# Shaping an antibody against a copper chaperone

The target is the cytochrome c oxidase copper chaperone from the leotiomyceta fungi, a small protein that helps supply copper to that mitochondrial enzyme. The site addressed here is a mostly helical surface and an adjoining loop.

Target sequence: MSSSQQKSSVAAESCPAPSIATSEAASKPKPCCVCTQEKSKRDECMLFSNAANPSVDCKSTIDQYRTCMAGFGFKV

The binder is an antibody Fv, made of a heavy and a light variable domain. Its starting sequences are: VH: QVQLQQSGPELVRPGASVKISCKASGYTFTGRAMNWVKQRPGQGLEWIGWIFPLFDSTKYNEKFKGKATLTVDKSSSTAFMQLSSLTSEDSAVYFCATLSGRPSGYWGQGTTVTVSS VL: DIVMTQAAFSNPVTLGTSASISCRSSKSVDPSNIFNGLYWYLQRPGQSPQLLIYRISNRASGVPDRFSGSGSGTDFALRISRVEAEDVGVYYCGQWYGTPLTFGTGTKLELK

Backbone model:
Amino acid sequence: MSSSQQKSSVAAESCPAPSIATSEAASKPKPCCVCTQEKSKRDECMLFSNAANPSVDCKSTIDQYRTCMAGFGFKV
Amino acid sequence: QVQLQQSGPELVRPGASVKISCKASGYTFTGRAMNWVKQRPGQGLEWIGWIFPLFDSTKYNEKFKGKATLTVDKSSSTAFMQLSSLTSEDSAVYFCATLSGRPSGYWGQGTTVTVSS
Amino acid sequence: DIVMTQAAFSNPVTLGTSASISCRSSKSVDPSNIFNGLYWYLQRPGQSPQLLIYRISNRASGVPDRFSGSGSGTDFALRISRVEAEDVGVYYCGQWYGTPLTFGTGTKLELK
């Protein structure tokens, strides 16, 4: 169900950062606003892997992002 | 071997939209990100964004958010870029490319978009 | 955005001699990151760009060993030994250290 991934939030495409190291109250965050470090690591591995099949080479980073997102109720 | 075959040239009016295709063969389509790059006459190369077909996940250059929309059809190994609200600034050659990794560094032949005013 | 700077023209070269093309980044690049990406492309007249070098110094498949890349920090170079006529074109460097991905403005290699 790829289309359920919040692709088109207009002005909300930006993920607000905490202004003073405190996060917002426990409202459900958007998918673009959580697990950003894990997503960056996955994307870097997939982009720069020299392997014939980067998804094998990058499995640990793929799984780390997937696990992090599952903790917020998102399937990736 | 690896080929990225793009759709043919487009002549379009200002304000319209156009959708460019990029059919991949010779490698595992879902194993690599597909990038899109703009080249205007007399100017260099400008990255538009990437899409990971495996994840159906995109990243855009902020300059092109709202202008470009990247999608894929995994069953046909085809990537698409839609450009909306066209202006003369959008007249360019557009490339799909696998810009890094192995197998990587392959570019489509380019698709010329001409926005006539 | 990381700006990549190249001279518009190389010094003209004689066939069979060496050429060097420089690229400078506006931000220092971490050479210890195995995923860092300083890349070199050749666009021959009327053609699409072609990857020559990935991650500073690695030749892409099918690229002759007379092409070599080097550099660190903000200064990078592509060296072509024994230049051949097919090497004529515009050379771009590109960076993948951060988004947006950015390219240099291109350096045209010319023969005497």

Residues are numbered sequentially along each chain, not by an antibody scheme. Nothing here has been tested at the bench, so the structures and the effects on binding are all computed predictions.

One target helix displays the hydrophobic Met46, Leu47 and Phe48 beside the charged Arg42, Asp43 and Glu44. At the start, heavy Trp50, Phe52 and Phe55 from the CDR-H2 loop lie against this helix, as do light Phe35 and Trp96, while light Arg55 hydrogen-bonds to the backbone of target Phe48. At the adjoining loop, heavy Arg102 rests on target Asn50, and heavy Arg32 hydrogen-bonds to the backbone of target Ala51.

## CDR-H2 and the surroundings of the target helix

Step 1 changes heavy phenylalanine 55 to leucine and heavy glycine 101 to tyrosine. The pair ranks worse, so the starting design remains the running best. Heavy Phe55 lies against target Arg42, Met46 and Ile62, whereas heavy Gly101 only grazes target Leu47, Phe48 and Asn50. The variant cannot be placed reliably on the target. Losing the ring or adding bulk at the glycine could each be responsible.

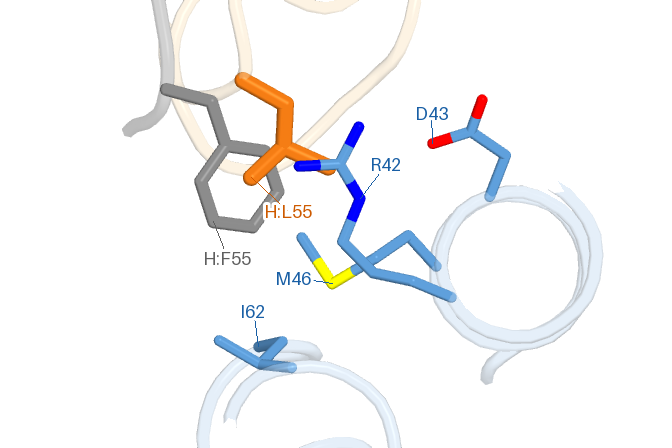
Heavy phenylalanine 55 to leucine, with the old side chain in gray, the new one in orange, and target Arg42, Asp43, Met46 and Ile62 in blue. The close-ups each come from a single predicted structure, whose polar contacts are dashed; the text goes by what most predictions agree on, which may be fewer bonds.

Step 2, heavy phenylalanine 52 to isoleucine, is predicted to strengthen binding and becomes the running best. The phenylalanine touches target Asp43, Met46 and Leu47, and the isoleucine keeps the first two. The antibody shifts, and heavy Ser57 gains a hydrogen bond to target Asp43. A smaller hydrophobic side chain may let CDR-H2 settle into a position that allows this bond.

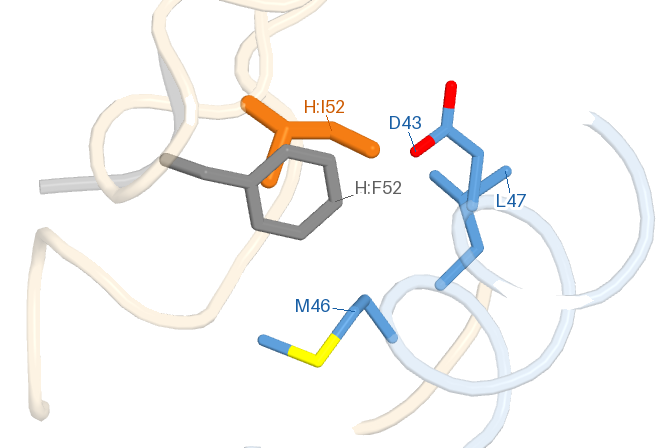
Heavy phenylalanine 52 to isoleucine, beside target Asp43, Met46 and Leu47.

Step 3 combines heavy glycine 31 to serine with heavy isoleucine 51 to valine. The result ranks about the same and is not kept. Although the pose moves, serine merely brushes target Met46 and Pro54, as glycine does, and neither residue at heavy position 51 holds a steady contact.

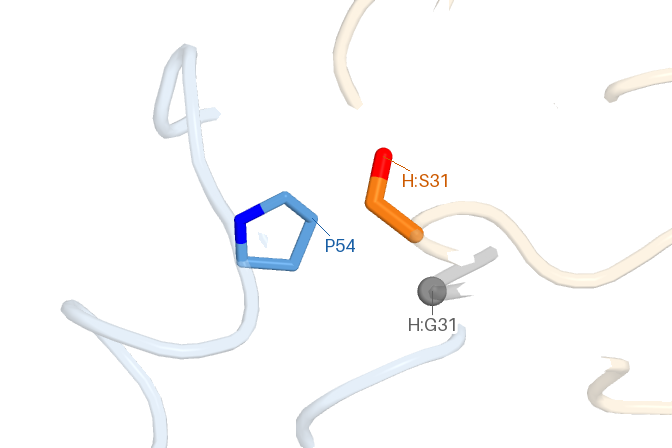
Heavy glycine 31 to serine near target Pro54, with the old binder laid onto the new pose.

In step 4, changing heavy phenylalanine 55 to histidine is predicted to weaken binding greatly, and it is discarded. No dependable pose emerges. Histidine is still aromatic, but it is smaller and more polar, and probably a poor cover for target Met46, Ile62 and the carbon stem of Arg42. This single change shows that the position matters in its own right.

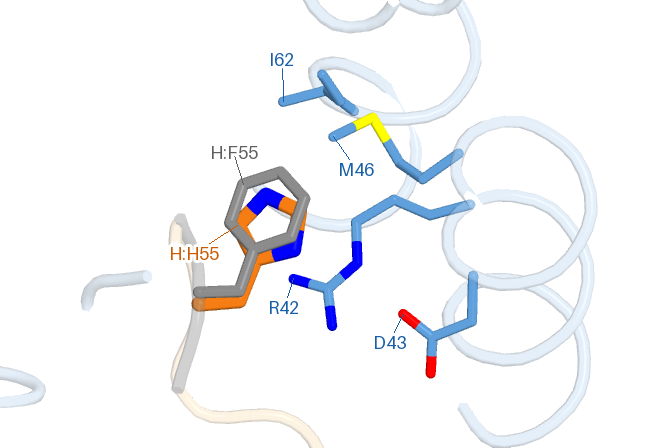
Heavy phenylalanine 55 to histidine, with target Arg42, Asp43, Met46 and Ile62.

Step 5 takes heavy isoleucine 51 to tryptophan, which is predicted to be harmless but no improvement. Where isoleucine has no steady partner, tryptophan just reaches target Lys7, and the shifted pose brings light Tyr54 against target Asn50. An extra contact need not make a better design, and the running best stands.

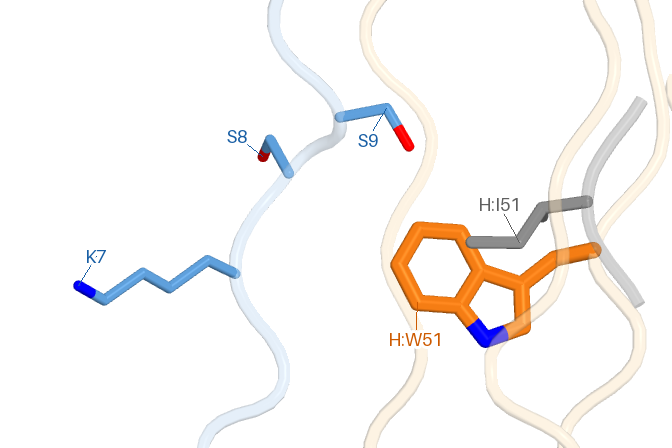
Heavy isoleucine 51 to tryptophan, with target Lys7, Ser8 and Ser9.

Step 6, heavy isoleucine 51 to leucine, leaves the ranking about level and is not adopted. The pose shifts, but leucine engages the target no more than isoleucine does. With valine, tryptophan and leucine all tolerated, this side chain seems to contribute little to recognition.

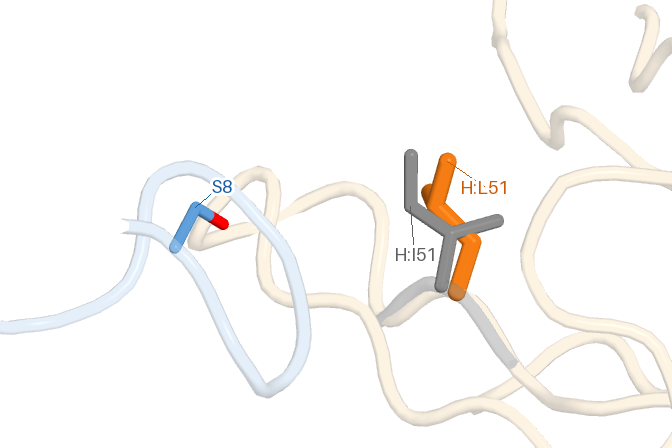
Heavy isoleucine 51 to leucine, with target Ser8.

Step 7 pairs heavy serine 57 to glycine with light tryptophan 96 to tyrosine. Together they are predicted to be harmful, and both are dropped. Glycine has no hydroxyl to offer target Asp43, the serine's hydrogen-bond partner, and tyrosine has less ring surface than the tryptophan lying on target Leu47 and Phe48. Either loss could matter, but the variant's placement is uncertain and the two effects cannot be separated.

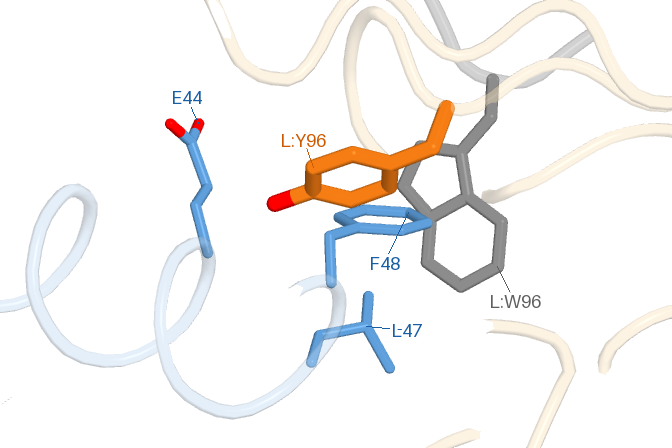
Light tryptophan 96 to tyrosine, beside target Glu44, Leu47 and Phe48.

## CDR-H3 and the target loop

Step 8 changes heavy glycine 101 to isoleucine and ranks about the same, so glycine stays. The glycine skims target Leu47 and Phe48, while the isoleucine, in a shifted pose, rests on target Asn50. There appears to be room for a side chain here, but little reward for filling it.

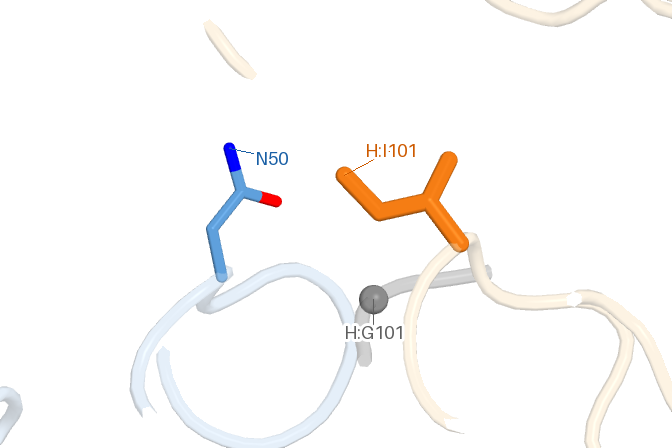
Heavy glycine 101 to isoleucine near target Asn50, with the old binder laid onto the new pose.

Changing heavy arginine 102 to proline in step 9 is predicted to be neutral, and the running best is unchanged. The pose moves, and the contact with target Asn50 fades to a light touch. This suggests that neither the arginine's charge nor its reach is essential in this design.

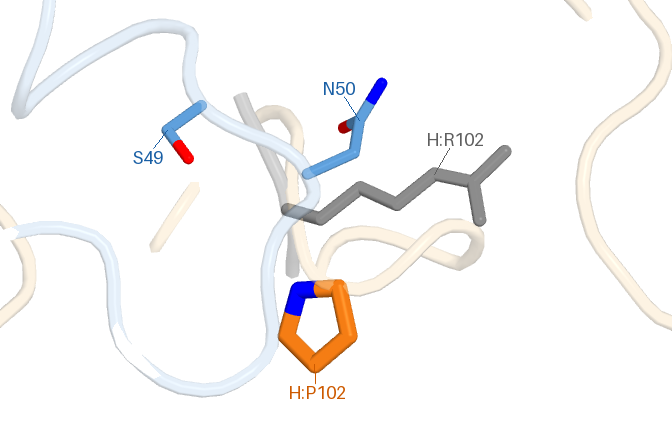
Heavy arginine 102 to proline, beside target Ser49 and Asn50.

Step 10 makes two changes, heavy leucine 54 to phenylalanine and heavy arginine 102 to leucine. The variant ranks worse and is set aside. Heavy Leu54 brushes target Met46 and Ser55, and after a shift in pose the phenylalanine brushes only Met46. Heavy Leu102 still lies against target Asn50. These small differences do not explain the decline.

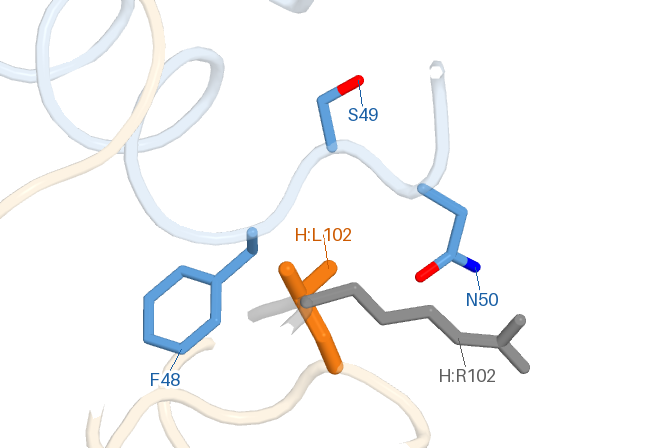
Heavy arginine 102 to leucine, with target Phe48, Ser49 and Asn50.

Step 11, heavy glycine 101 to glutamate, is predicted to make little difference and is not kept. Faint contact with target Leu47 and Phe48 gives way to faint contact with target Asn50. The shifted pose also lets light Arg55 hydrogen-bond to that asparagine, with no evident net benefit.

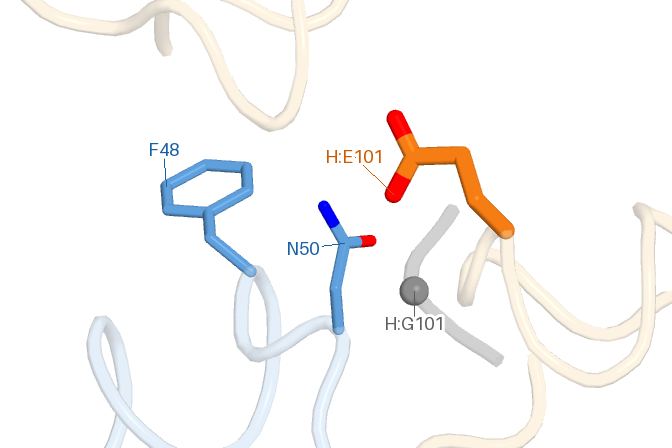
Heavy glycine 101 to glutamate near target Phe48 and Asn50, with the old binder laid onto the new pose.

## The heavy loops across the site

Step 12 joins heavy glycine 31 to serine with heavy isoleucine 52 to lysine. It ranks far worse and is rejected, with no trustworthy pose to inspect. The serine is tolerated in step 3, so suspicion falls on the lysine, though it is not tested alone. Heavy Ile52 sits against target Asp43 and Met46. Lysine might look like a partner for the aspartate, but burying its charge beside the methionine could cost more than a salt bridge repays.

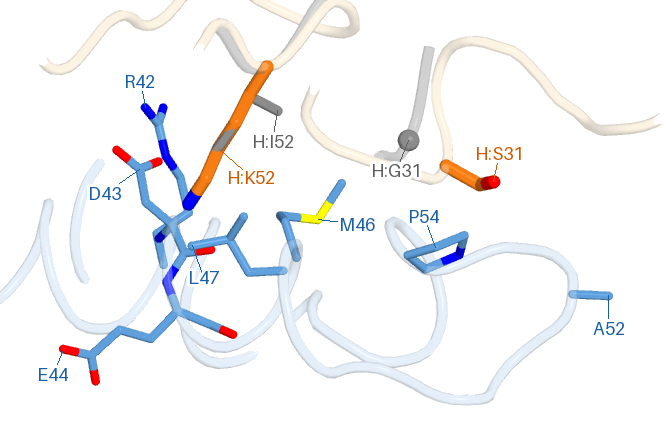
Heavy isoleucine 52 to lysine and glycine 31 to serine, laid onto the earlier pose, with target residues including Asp43, Met46, Leu47 and Pro54.

In step 13, heavy serine 57 to phenylalanine and heavy arginine 102 to isoleucine are together predicted to be very harmful, and neither is kept. The original residues contact target Asp43 and Asn50 respectively, and the variant finds no convincing pose. Phenylalanine cannot supply the serine's hydrogen bond and may crowd the aspartate. However, the isoleucine could share the blame.

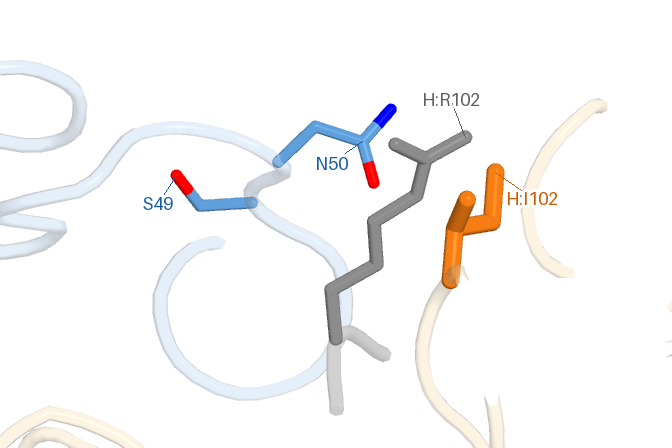
Heavy arginine 102 to isoleucine, laid onto the earlier pose, beside target Ser49 and Asn50.

Step 14 changes heavy glycine 101 to lysine, which ranks level with the running best and does not replace it. Lysine grazes target Asn50 instead of Leu47 and Phe48, and the shift brings light Phe35 back against target Glu44. Hydrophobic, acidic and basic side chains have now fared alike here, as one would expect at a solvent-exposed edge.

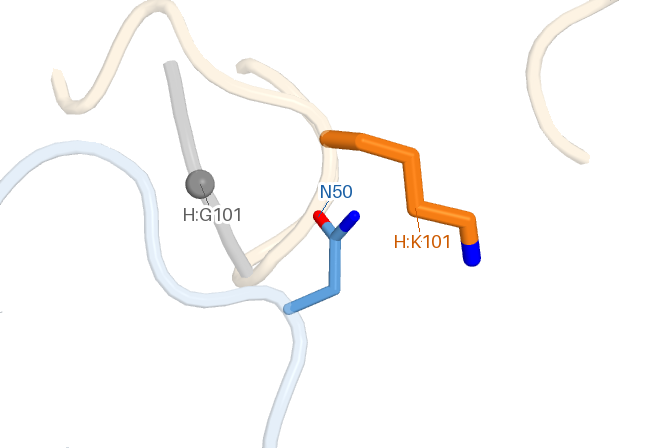
Heavy glycine 101 to lysine near target Asn50, with the old binder laid onto the new pose.

## CDR-H1 and neighboring CDR-H2

Step 15 combines heavy threonine 28 to aspartate with heavy arginine 32 to valine. The pair is predicted to be helpful, and both join heavy Ile52 in the running best. Heavy Arg32 had been hydrogen-bonding to the backbone of target Ser49 and Ala51 and leaning on target Pro54. Valine makes no steady contact, nor does heavy position 28 before or after. The pose shifts, and heavy Arg102 comes to rest on target Ala52.

The contacts alone do not explain this gain. Arginine is costly to strip of water and hold still, so its bonds may be worth less than they appear, but neither change can be credited separately.

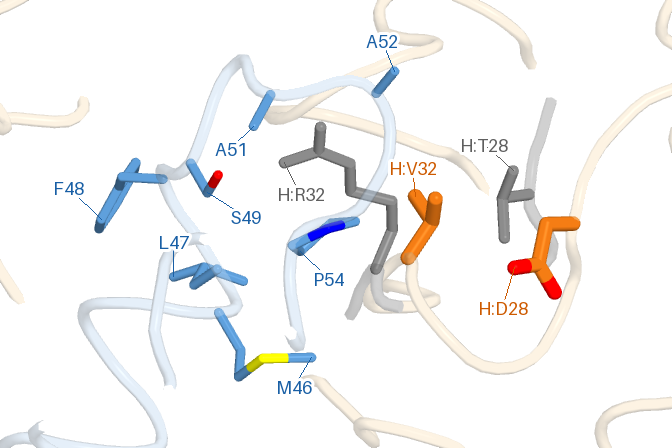
Heavy arginine 32 to valine and threonine 28 to aspartate, with target residues including Ser49, Ala51, Ala52 and Pro54.

Step 16, heavy phenylalanine 55 to aspartate, is predicted to weaken binding sharply and is discarded. The variant cannot be positioned with confidence. A short, charged side chain presumably cannot replace the ring's cover of target Met46 and Ile62, even with target Arg42 nearby as a possible partner. The histidine and leucine variants are also consistent with a need for a broad, nonpolar ring.

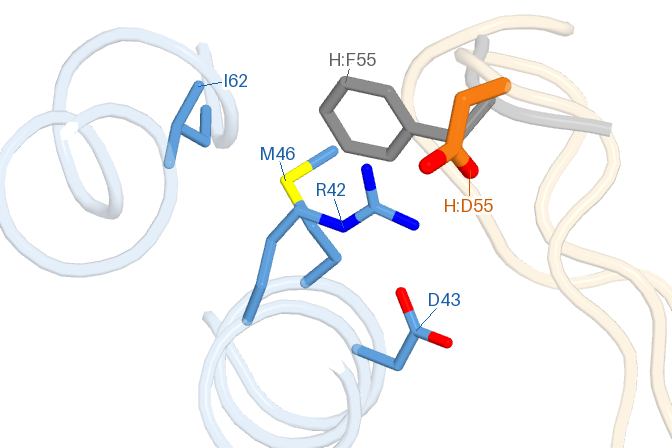
Heavy phenylalanine 55 to aspartate, laid onto the earlier pose, with target Arg42, Asp43, Met46 and Ile62.

Step 17 changes heavy glycine 31 to glutamate. It ranks better and becomes the running best. Glycine only skims target Met46 and Pro54, whereas glutamate, in an adjusted pose, lies along target Pro54 and Ser55 and hydrogen-bonds to both the backbone and the side chain of that serine. These residues begin a helix, where free backbone NH groups tend to welcome a carboxylate. The serine tried in step 3 is probably too short to reach them.

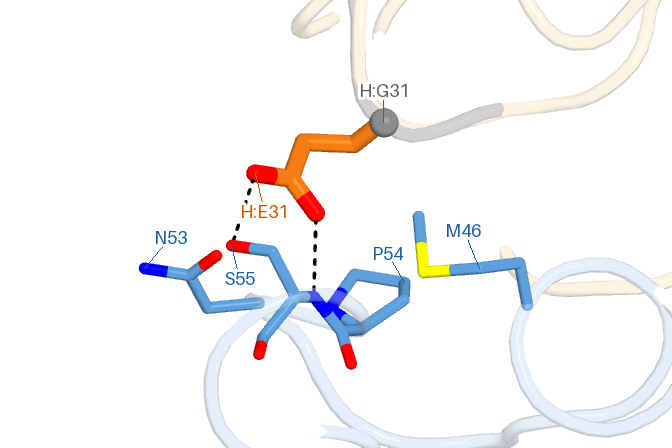
Heavy glycine 31 to glutamate, with target Met46, Asn53, Pro54 and Ser55.

## The interface as a whole

The best design overall comes from step 17 and ranks far better than the start. It carries four heavy-chain changes: threonine 28 to aspartate, glycine 31 to glutamate, arginine 32 to valine and phenylalanine 52 to isoleucine. Its light chain is unchanged, and its interface is predicted with confidence.

Final sequences: VH: QVQLQQSGPELVRPGASVKISCKASGYDFTEVAMNWVKQRPGQGLEWIGWIIPLFDSTKYNEKFKGKATLTVDKSSSTAFMQLSSLTSEDSAVYFCATLSGRPSGYWGQGTTVTVSS VL: DIVMTQAAFSNPVTLGTSASISCRSSKSVDPSNIFNGLYWYLQRPGQSPQLLIYRISNRASGVPDRFSGSGSGTDFALRISRVEAEDVGVYYCGQWYGTPLTFGTGTKLELK

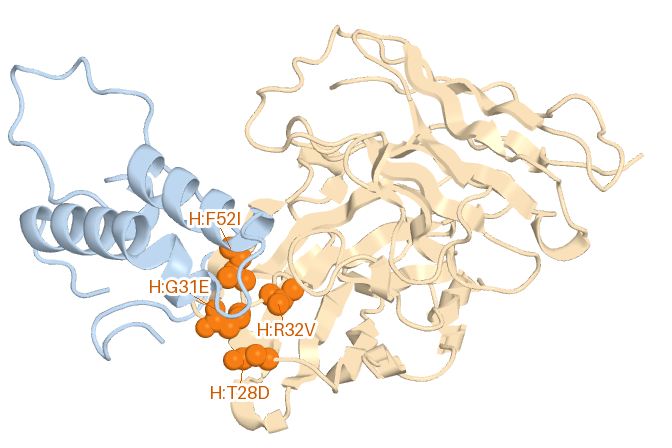
The final complex, with the target in pale blue, the binder in pale orange, and side chains that differ from the start as orange spheres.

The predictions favor hydrophobic cover for the target helix. The clearest preference is for phenylalanine at heavy 55, over target Arg42, Met46 and Ile62, with the more compact isoleucine at heavy 52 against target Asp43 and Met46. Heavy Trp50 on target Leu47 and light Phe35 on target Glu44 and Phe48 extend this cover, though neither is varied. Light Trp96 is prudent to keep, although it is not among the final design's main contacts.

Around this patch, the predictions favor well-placed hydrogen bonds: a long acidic side chain at heavy 31 for target Ser55, and probably a small hydroxyl at heavy 57 for target Asp43. In the final model, heavy Ser100 also bonds to the backbone of target Leu47, while heavy Arg102 and light Arg55 bond to target Asn50. Aspartate at heavy 28 and valine at heavy 32 are supported only as a pair.

The predictions argue against polar or charged residues at heavy 55 and, less certainly, against lysine at heavy 52 or the loss of serine at heavy 57. Heavy positions 51 and 101 accept varied single changes but show no predicted gain from them.